# Editing a minibinder against a DUF433 domain-containing protein

The target is a DUF433 domain-containing protein from Bryobacterales.

Target sequence: MASEHVEQREGVYYLPGTRVSLDSIVYAFREGCSPESIREDFEGLTLARVYGAIAFYLDHQADIDAYLAQRKERWAELERQGTSASPDLQARLERARGSVPFPR

Starting binder, the first baseline: MEELFTPEDFEEMRRLALIQVERLFGAEPKSPEAGLRVFSRFILSQLGGQSPSLLREFRELNPQFRDLSDEEVVLVMYFLHPKKFIELLRRR

The two are predicted to dock like this:
């Protein structure tokens, strides 16, 4: 599906002419963020583009929700590949793991 | 109160989280603070909105973190035990 409010590159929806993914806008919208607040978080966004992305989401909500669910699987795969913390941070994380209980 | 993480450790955790935001979302946040909000929103959205009870429970178990922002608590939980944190997010 295509519109003037989104473009698809390599299976990912972006706001046209930007590197801002539709995912970013939708997750912020779901968290109750205003379009103005969303715009302030990203380089080069206009308010019109943010409203357009939200309108597109609301018009295709079931399809986009399914798309986002598949994208979460990709995030889980990227997390397994990891980003390498420095040796110092890794050491502090290892020490903290013995003393920082997690909720059940 | 024990100092488990330095300000430099938090700066590194923020930087690493921003890398994930860029890899997954292609986002260009205006600032490190904006990037952390984007990261936190994504993580917390996995619970269908918000889970203030999870962050509150974590702070109650760990009073040394009581003054951290919600975003900073998300960073700590994510980097300490990413698999366990993800499992907690899925169950809630």
């Amino acid at each position: 599906m295509a519109s003037e409010h989104v473009e698809q590159r390599e299976g990912v929806y972006y706001l046209p002419g930007t590197r801002v993914s539709l995912d970013s806008i939708v997750y912020a919208f779901r968290e109750g963020c205003s379009p103005e607040s969303i715009r302030e978080d990203f380089e080069g966004l206009t308010l019109a583009r943010v409203y357009g992305a939200i309108a597109f989401y609301l018009d295709h909500q079931a399809d986009i929700d399914a798309y986002l669910a598949q994208r979460k699987e990709r995030w889980a795969e990227l997390e397994r590949q990891g980003t390498s913390a420095s040796p110092d941070l890794q050491a502090r994380l290892e020490r903290a793991r013995g003393s920082v209980p997690f909720p059940r | 109160m024990e100092e488990l993480f330095t300000p430099e450790d938090f700066e590194e955790m923020r930087r690493l989280a921003l890398i994930q935001v860029e890899r997954l979302f292609g986002a260009e946040p205006k600032s490190p603070e904006a990037g952390l909000r984007v990261f936190s929103r994504f993580i917390l959205s996995q619970l269908g909105g918000q889970s203030p009870s999870l962050l509150r429970e974590f702070r109650e178990l760990n009073p040394q973190f009581r003054d951290l922002s919600d975003e900073e608590v998300v960073l700590v939980m994510y980097f300490l035990h990413p698999k366990k944190f993800i499992e907690l997010l899925r169950r809630r």

All structures and binding outcomes here are computed predictions, not laboratory measurements.

## 1. Lys30 to His

Problem: What does Lys30 to His do to the binder's predicted affinity?

Solution: Nothing meaningful, so the baseline stays. In this binder loop, histidine keeps lysine's backbone hydrogen bond with target Asp41 and most of its packing, losing only Glu40. That bond needs no particular side chain, which may explain the tolerance.

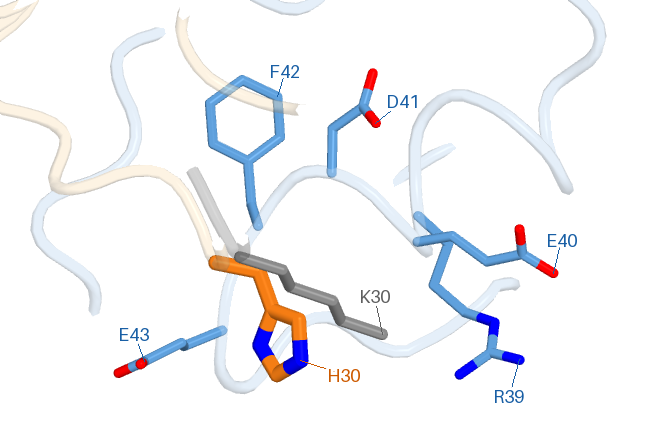
Lys30 (gray) to His (orange), with target residues Arg39 through Glu43 in blue. Dashes in these pictures mark polar contacts in a single prediction; a bond that most other predictions lack is treated as absent in the text.

## 2. Gln50 to Glu, Arg91 to Glu

Problem: What happens when Gln50 to Glu and Arg91 to Glu enter the binder together?

Solution: Predicted affinity holds steady, and neither edit is kept. Loop position 50 has no lasting target contact either way. In helix 5, Glu91 loses arginine's hydrogen bond to the backbone of target Arg104, apparently a dispensable link.

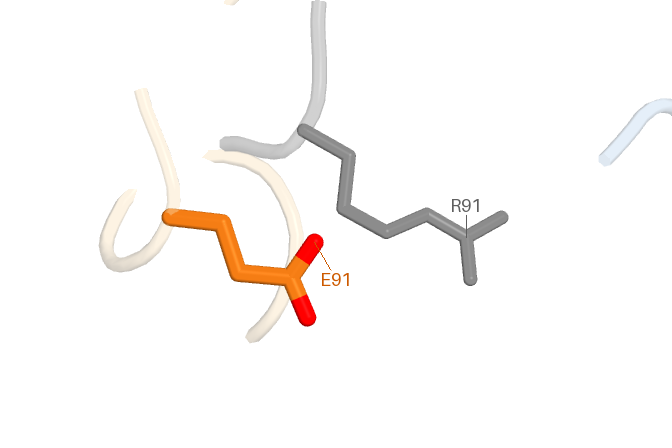
Arg91 to Glu, with the old binder overlaid on the new pose and no target residue nearby.

## 3. Glu28 to Pro

Problem: Evaluate Glu28 to Pro: better binder, worse binder, or equivalent?

Solution: Equivalent in the prediction; the baseline stands. The binder's loop glutamate forms a salt bridge with target Arg19 and a backbone hydrogen bond with target Glu43. Proline only grazes those residues, though new packing elsewhere may compensate.

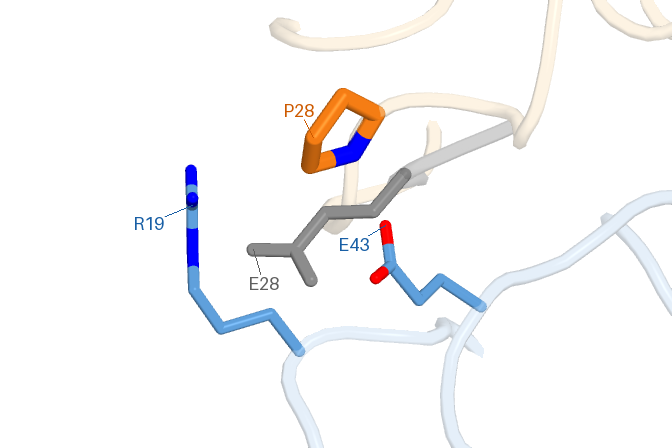
Glu28 to Pro, beside target Arg19 and Glu43.

## 4. Leu4 to Phe

Problem: What does Leu4 to Phe do to the binder's modelled affinity?

Solution: Nothing of note, so leucine stays. In the binder's opening loop, leucine merely brushes the target, whereas phenylalanine rests against target Ala96, Ser99 and Val100. Extra packing here brings no evident benefit.

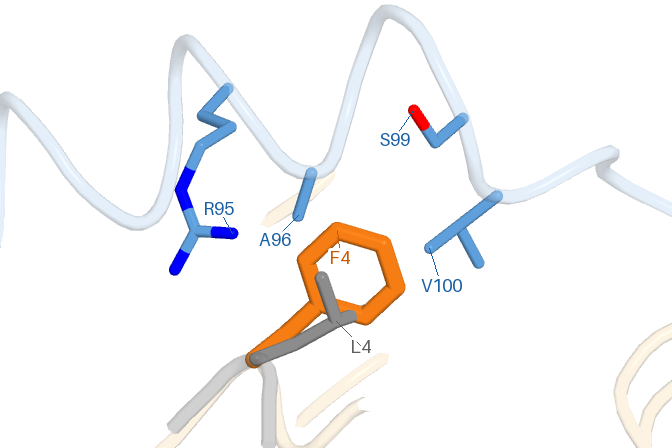
Leu4 to Phe, with target Arg95, Ala96, Ser99 and Val100.

## 5. Leu24 to Phe

Problem: What happens to affinity when Leu24 to Phe is introduced into the binder?

Solution: Predicted affinity rises sharply, and this design becomes the baseline. Leucine, in helix 1, packs against target Trp75. Phenylalanine keeps that contact and a backbone hydrogen bond to target Arg71, while adding packing against target Arg71, Arg74 and Leu78.

The broad ring probably suits a surface built from tryptophan, leucine and long arginine side chains. Binder Gln20, Arg23 and Phe39 also gain contacts on this patch, although Ile43 leaves it.

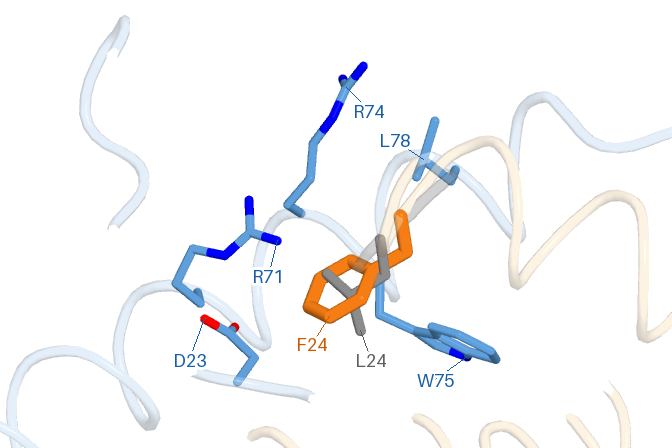
Leu24 to Phe, among target Asp23, Arg71, Arg74, Trp75 and Leu78.

## 6. Gly26 to Asp

Problem: Does Gly26 to Asp make a better, worse or equivalent binder?

Solution: Equivalent, as computed, so glycine remains. This loop position goes from no stable contact to a hydrogen bond with target Tyr14 and a salt bridge with target Arg19. The cost of pulling water away from the charges may cancel the gain.

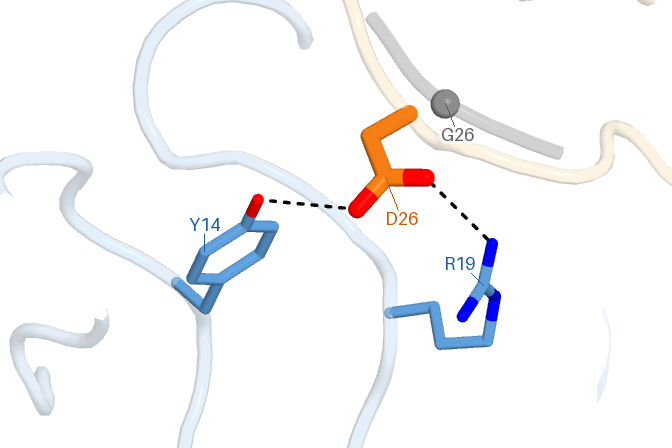
Gly26 to Asp, near target Tyr14 and Arg19.

## 7. Leu47 to Lys

Problem: What does Leu47 to Lys do to the binder's expected affinity?

Solution: It holds steady, and the edit is dropped. Leucine, in helix 2, only skims target Phe102, and lysine finds no lasting partner. There seems to be little to lose here, and contacts elsewhere are both gained and lost.

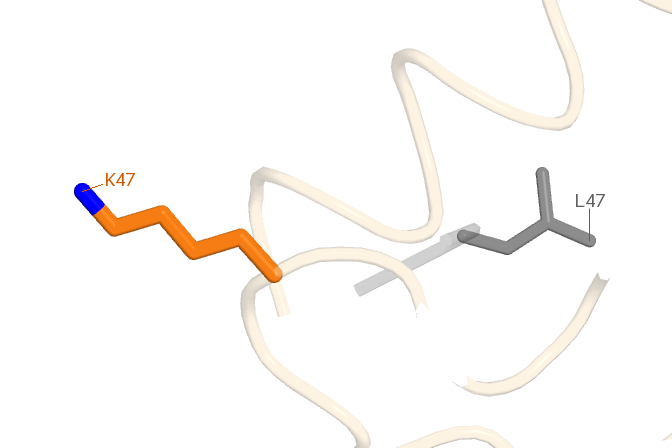
Leu47 to Lys, with the old binder overlaid on the new pose and no target residue nearby.

## 8. Leu61 to Arg

Problem: What happens to affinity when the binder takes Leu61 to Arg?

Solution: Predicted affinity rises, giving a new baseline. Leucine, in helix 3, lies against target Pro101 and Pro103, yet arginine has no persistent target contact. Packing shifts nearby: binder Leu47 and Met77 meet target Pro103 as binder Leu54 leaves it. The contacts do not clearly explain the gain.

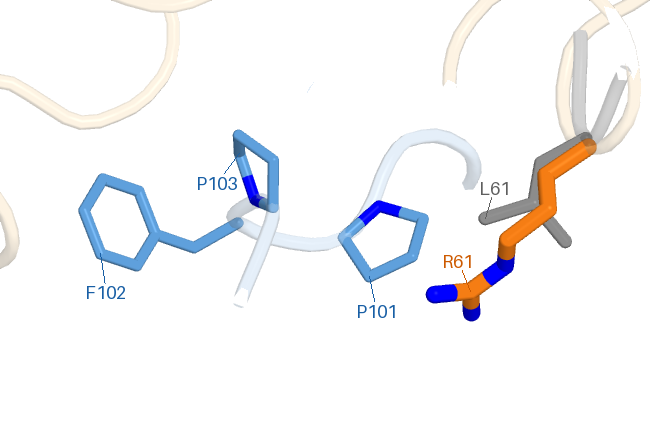
Leu61 to Arg, with target Pro101, Phe102 and Pro103.

## 9. Gln46 to Asp

Problem: Evaluate Gln46 to Asp: better binder, worse binder, or equivalent?

Solution: A worse binder by prediction, so glutamine stays. Its hydrogen bond from helix 2 to target Lys72 gives way to packing and a salt bridge with the same lysine. The charges match, but aspartate is shorter, costlier to dehydrate and less suited to helices, which may outweigh the attraction.

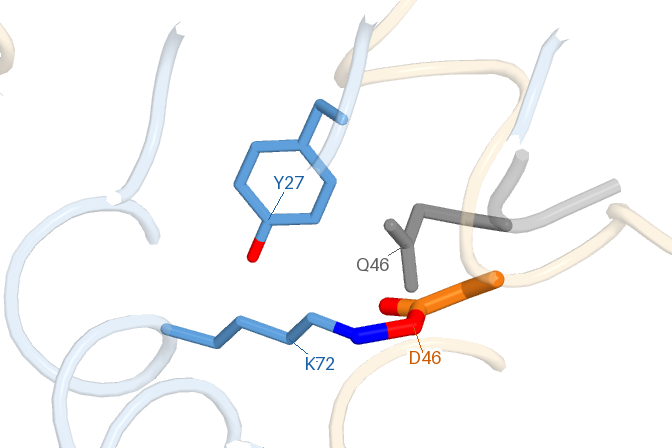
Gln46 to Asp, beside target Tyr27 and Lys72.

## 10. Ile86 to Val

Problem: What does Ile86 to Val do to the binder's computed affinity?

Solution: Nothing meaningful; the baseline is unchanged. Both side chains reach from helix 5 to target Ala76 and Glu79, so isoleucine's extra carbon appears unnecessary.

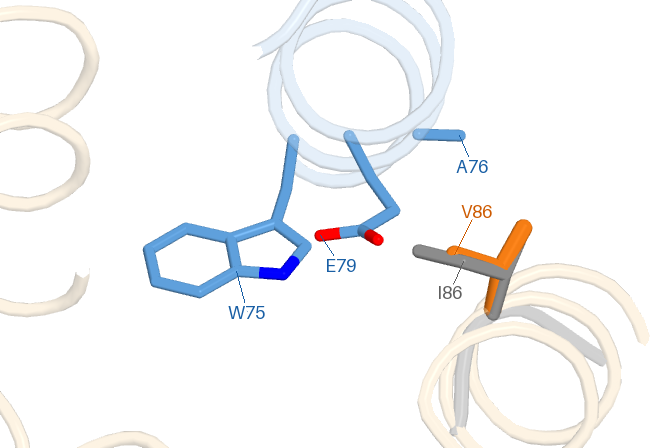
Ile86 to Val, with target Trp75, Ala76 and Glu79.

## 11. Ile86 to Arg

Problem: What happens when Ile86 to Arg is introduced into the binder?

Solution: Modelled affinity stays level, and isoleucine is retained. Arginine still touches target Ala76 and trades packing against target Glu79 for a salt bridge. Meanwhile, binder Arg90 loses its bridge to target Glu73, possibly offsetting the new one.

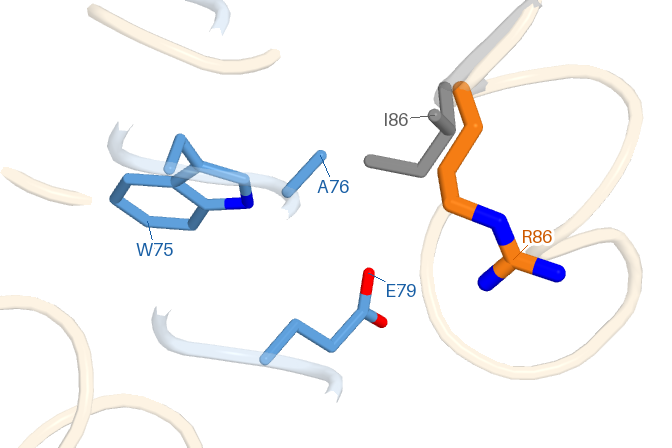
Ile86 to Arg, with target Trp75, Ala76 and Glu79.

## 12. Phe42 to Gln

Problem: Is the binder better, worse or equivalent after Phe42 to Gln?

Solution: Far worse in the prediction, so phenylalanine stays. Its ring, on helix 2, lies against target Tyr27 and Trp75. Glutamine touches both too, but a polar amide probably substitutes poorly for a ring in this aromatic cluster. Binder Phe25 also loses its packing against target Ser24 and Tyr27, and binder Gln46 its hydrogen bond to target Lys72.

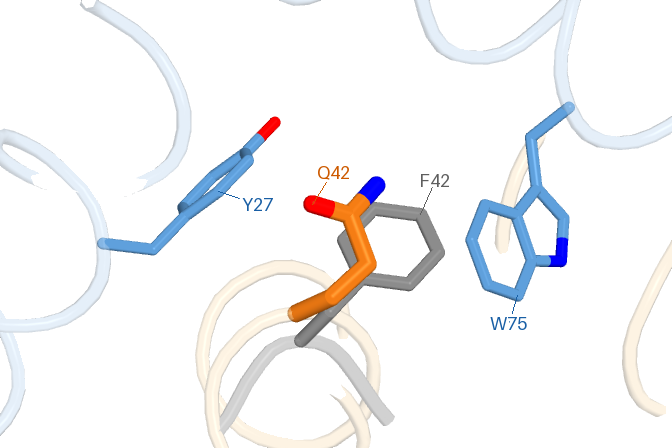
Binder Phe42 to Gln, beside target Tyr27 and Trp75.

## 13. Ser45 to Asn, Leu89 to Ile

Problem: What do Ser45 to Asn and Leu89 to Ile together do to the binder's predicted affinity?

Solution: They raise it, and both join the baseline. Serine, in helix 2, contacts only target Tyr27. Asparagine keeps that contact, packs against target Arg30 and hydrogen bonds with target Arg30 and Glu31, as suits an amide that both accepts and donates. In helix 5, isoleucine touches target Lys72 and Trp75 as leucine does. The new bonds are a plausible cause, but neither edit is tested alone.

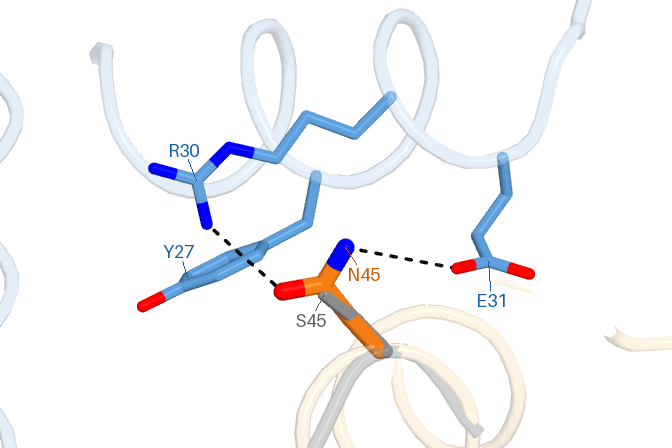
Ser45 to Asn, with target Tyr27, Arg30 and Glu31.

## 14. Gln46 to Asp

Problem: What happens when Gln46 to Asp enters the binder now that Asn45 is its neighbour?

Solution: Predicted affinity falls, and the baseline stands. A salt bridge replaces glutamine's hydrogen bond and packing with target Lys72, while binder Asn45 loses a hydrogen bond to target Glu31. A decline on both baselines suggests that aspartate itself fits poorly here.

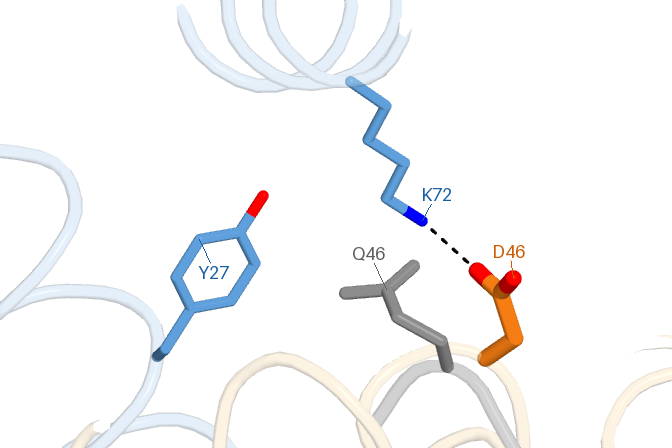
Gln46 to Asp, near target Tyr27 and Lys72.

## 15. Arg23 to Glu, Glu28 to Asp

Problem: Evaluate Arg23 to Glu with Glu28 to Asp: better binder, worse binder, or equivalent?

Solution: Worse, as modelled; neither edit is carried forward. In helix 1, Glu23 loses arginine's packing against target Leu78. In the loop, Glu28 only grazes the target in this baseline, whereas Asp28 forms a salt bridge with target Arg19 and a backbone hydrogen bond with target Glu43. This design alone cannot separate their effects.

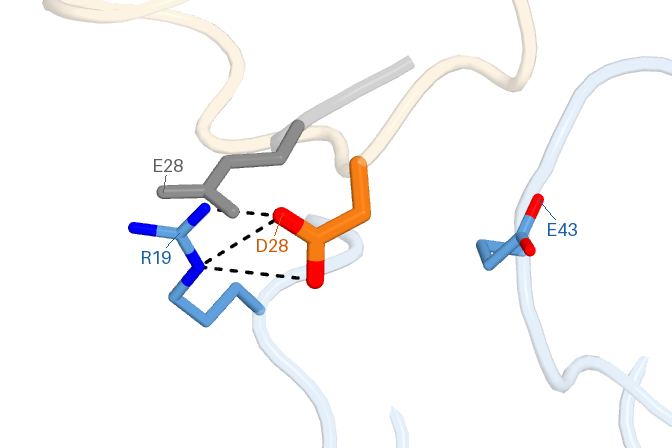
Glu28 to Asp, beside target Arg19 and Glu43.

## 16. Glu28 to Asp

Problem: What does Glu28 to Asp alone do to the binder's expected affinity?

Solution: Nothing meaningful, so the baseline stays. Aspartate replaces glancing contacts with packing against target Arg19 and Val20 and hydrogen bonds to the backbones of target Arg19 and Glu43. The previous decline therefore probably stems from Arg23 to Glu, perhaps through lost packing on target Leu78.

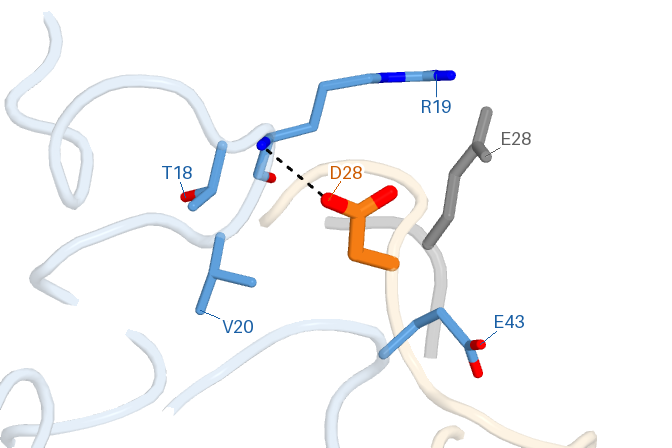
Glu28 to Asp, with target Thr18, Arg19, Val20 and Glu43.

## The best design and what the predictions favor

Design 13 is the best overall and is predicted to bind far better than the start, with a confidently modelled interface. It carries Leu24 to Phe, Ser45 to Asn, Leu61 to Arg and Leu89 to Ile.

Final sequence: MEELFTPEDFEEMRRLALIQVERFFGAEPKSPEAGLRVFSRFILNQLGGQSPSLLREFRERNPQFRDLSDEEVVLVMYFLHPKKFIELIRRR

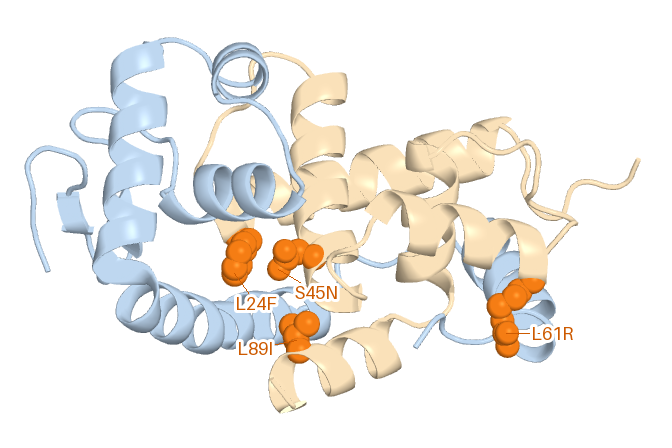
The final complex, with the target pale blue, the binder pale orange and the edited side chains as orange spheres.

Above all, the predictions favor aromatic rings around target Trp75: binder Phe24, which also reaches target Arg71, Arg74 and Leu78, and binder Phe42, which also meets target Tyr27. Beside them, they favor keeping binder Arg23 against target Leu78 and a neutral Gln46 facing target Lys72. Binder Asn45, bonding with target Arg30 and Glu31, is favored together with Ile89. Arginine is preferred to leucine at binder position 61, for unclear reasons.

Binder positions 4, 26, 28, 30, 47, 50, 86 and 91 tolerate the edits tried without benefit, even where a salt bridge is added. The predictions argue against glutamine at binder position 42, aspartate at 46 and, probably, glutamate at 23.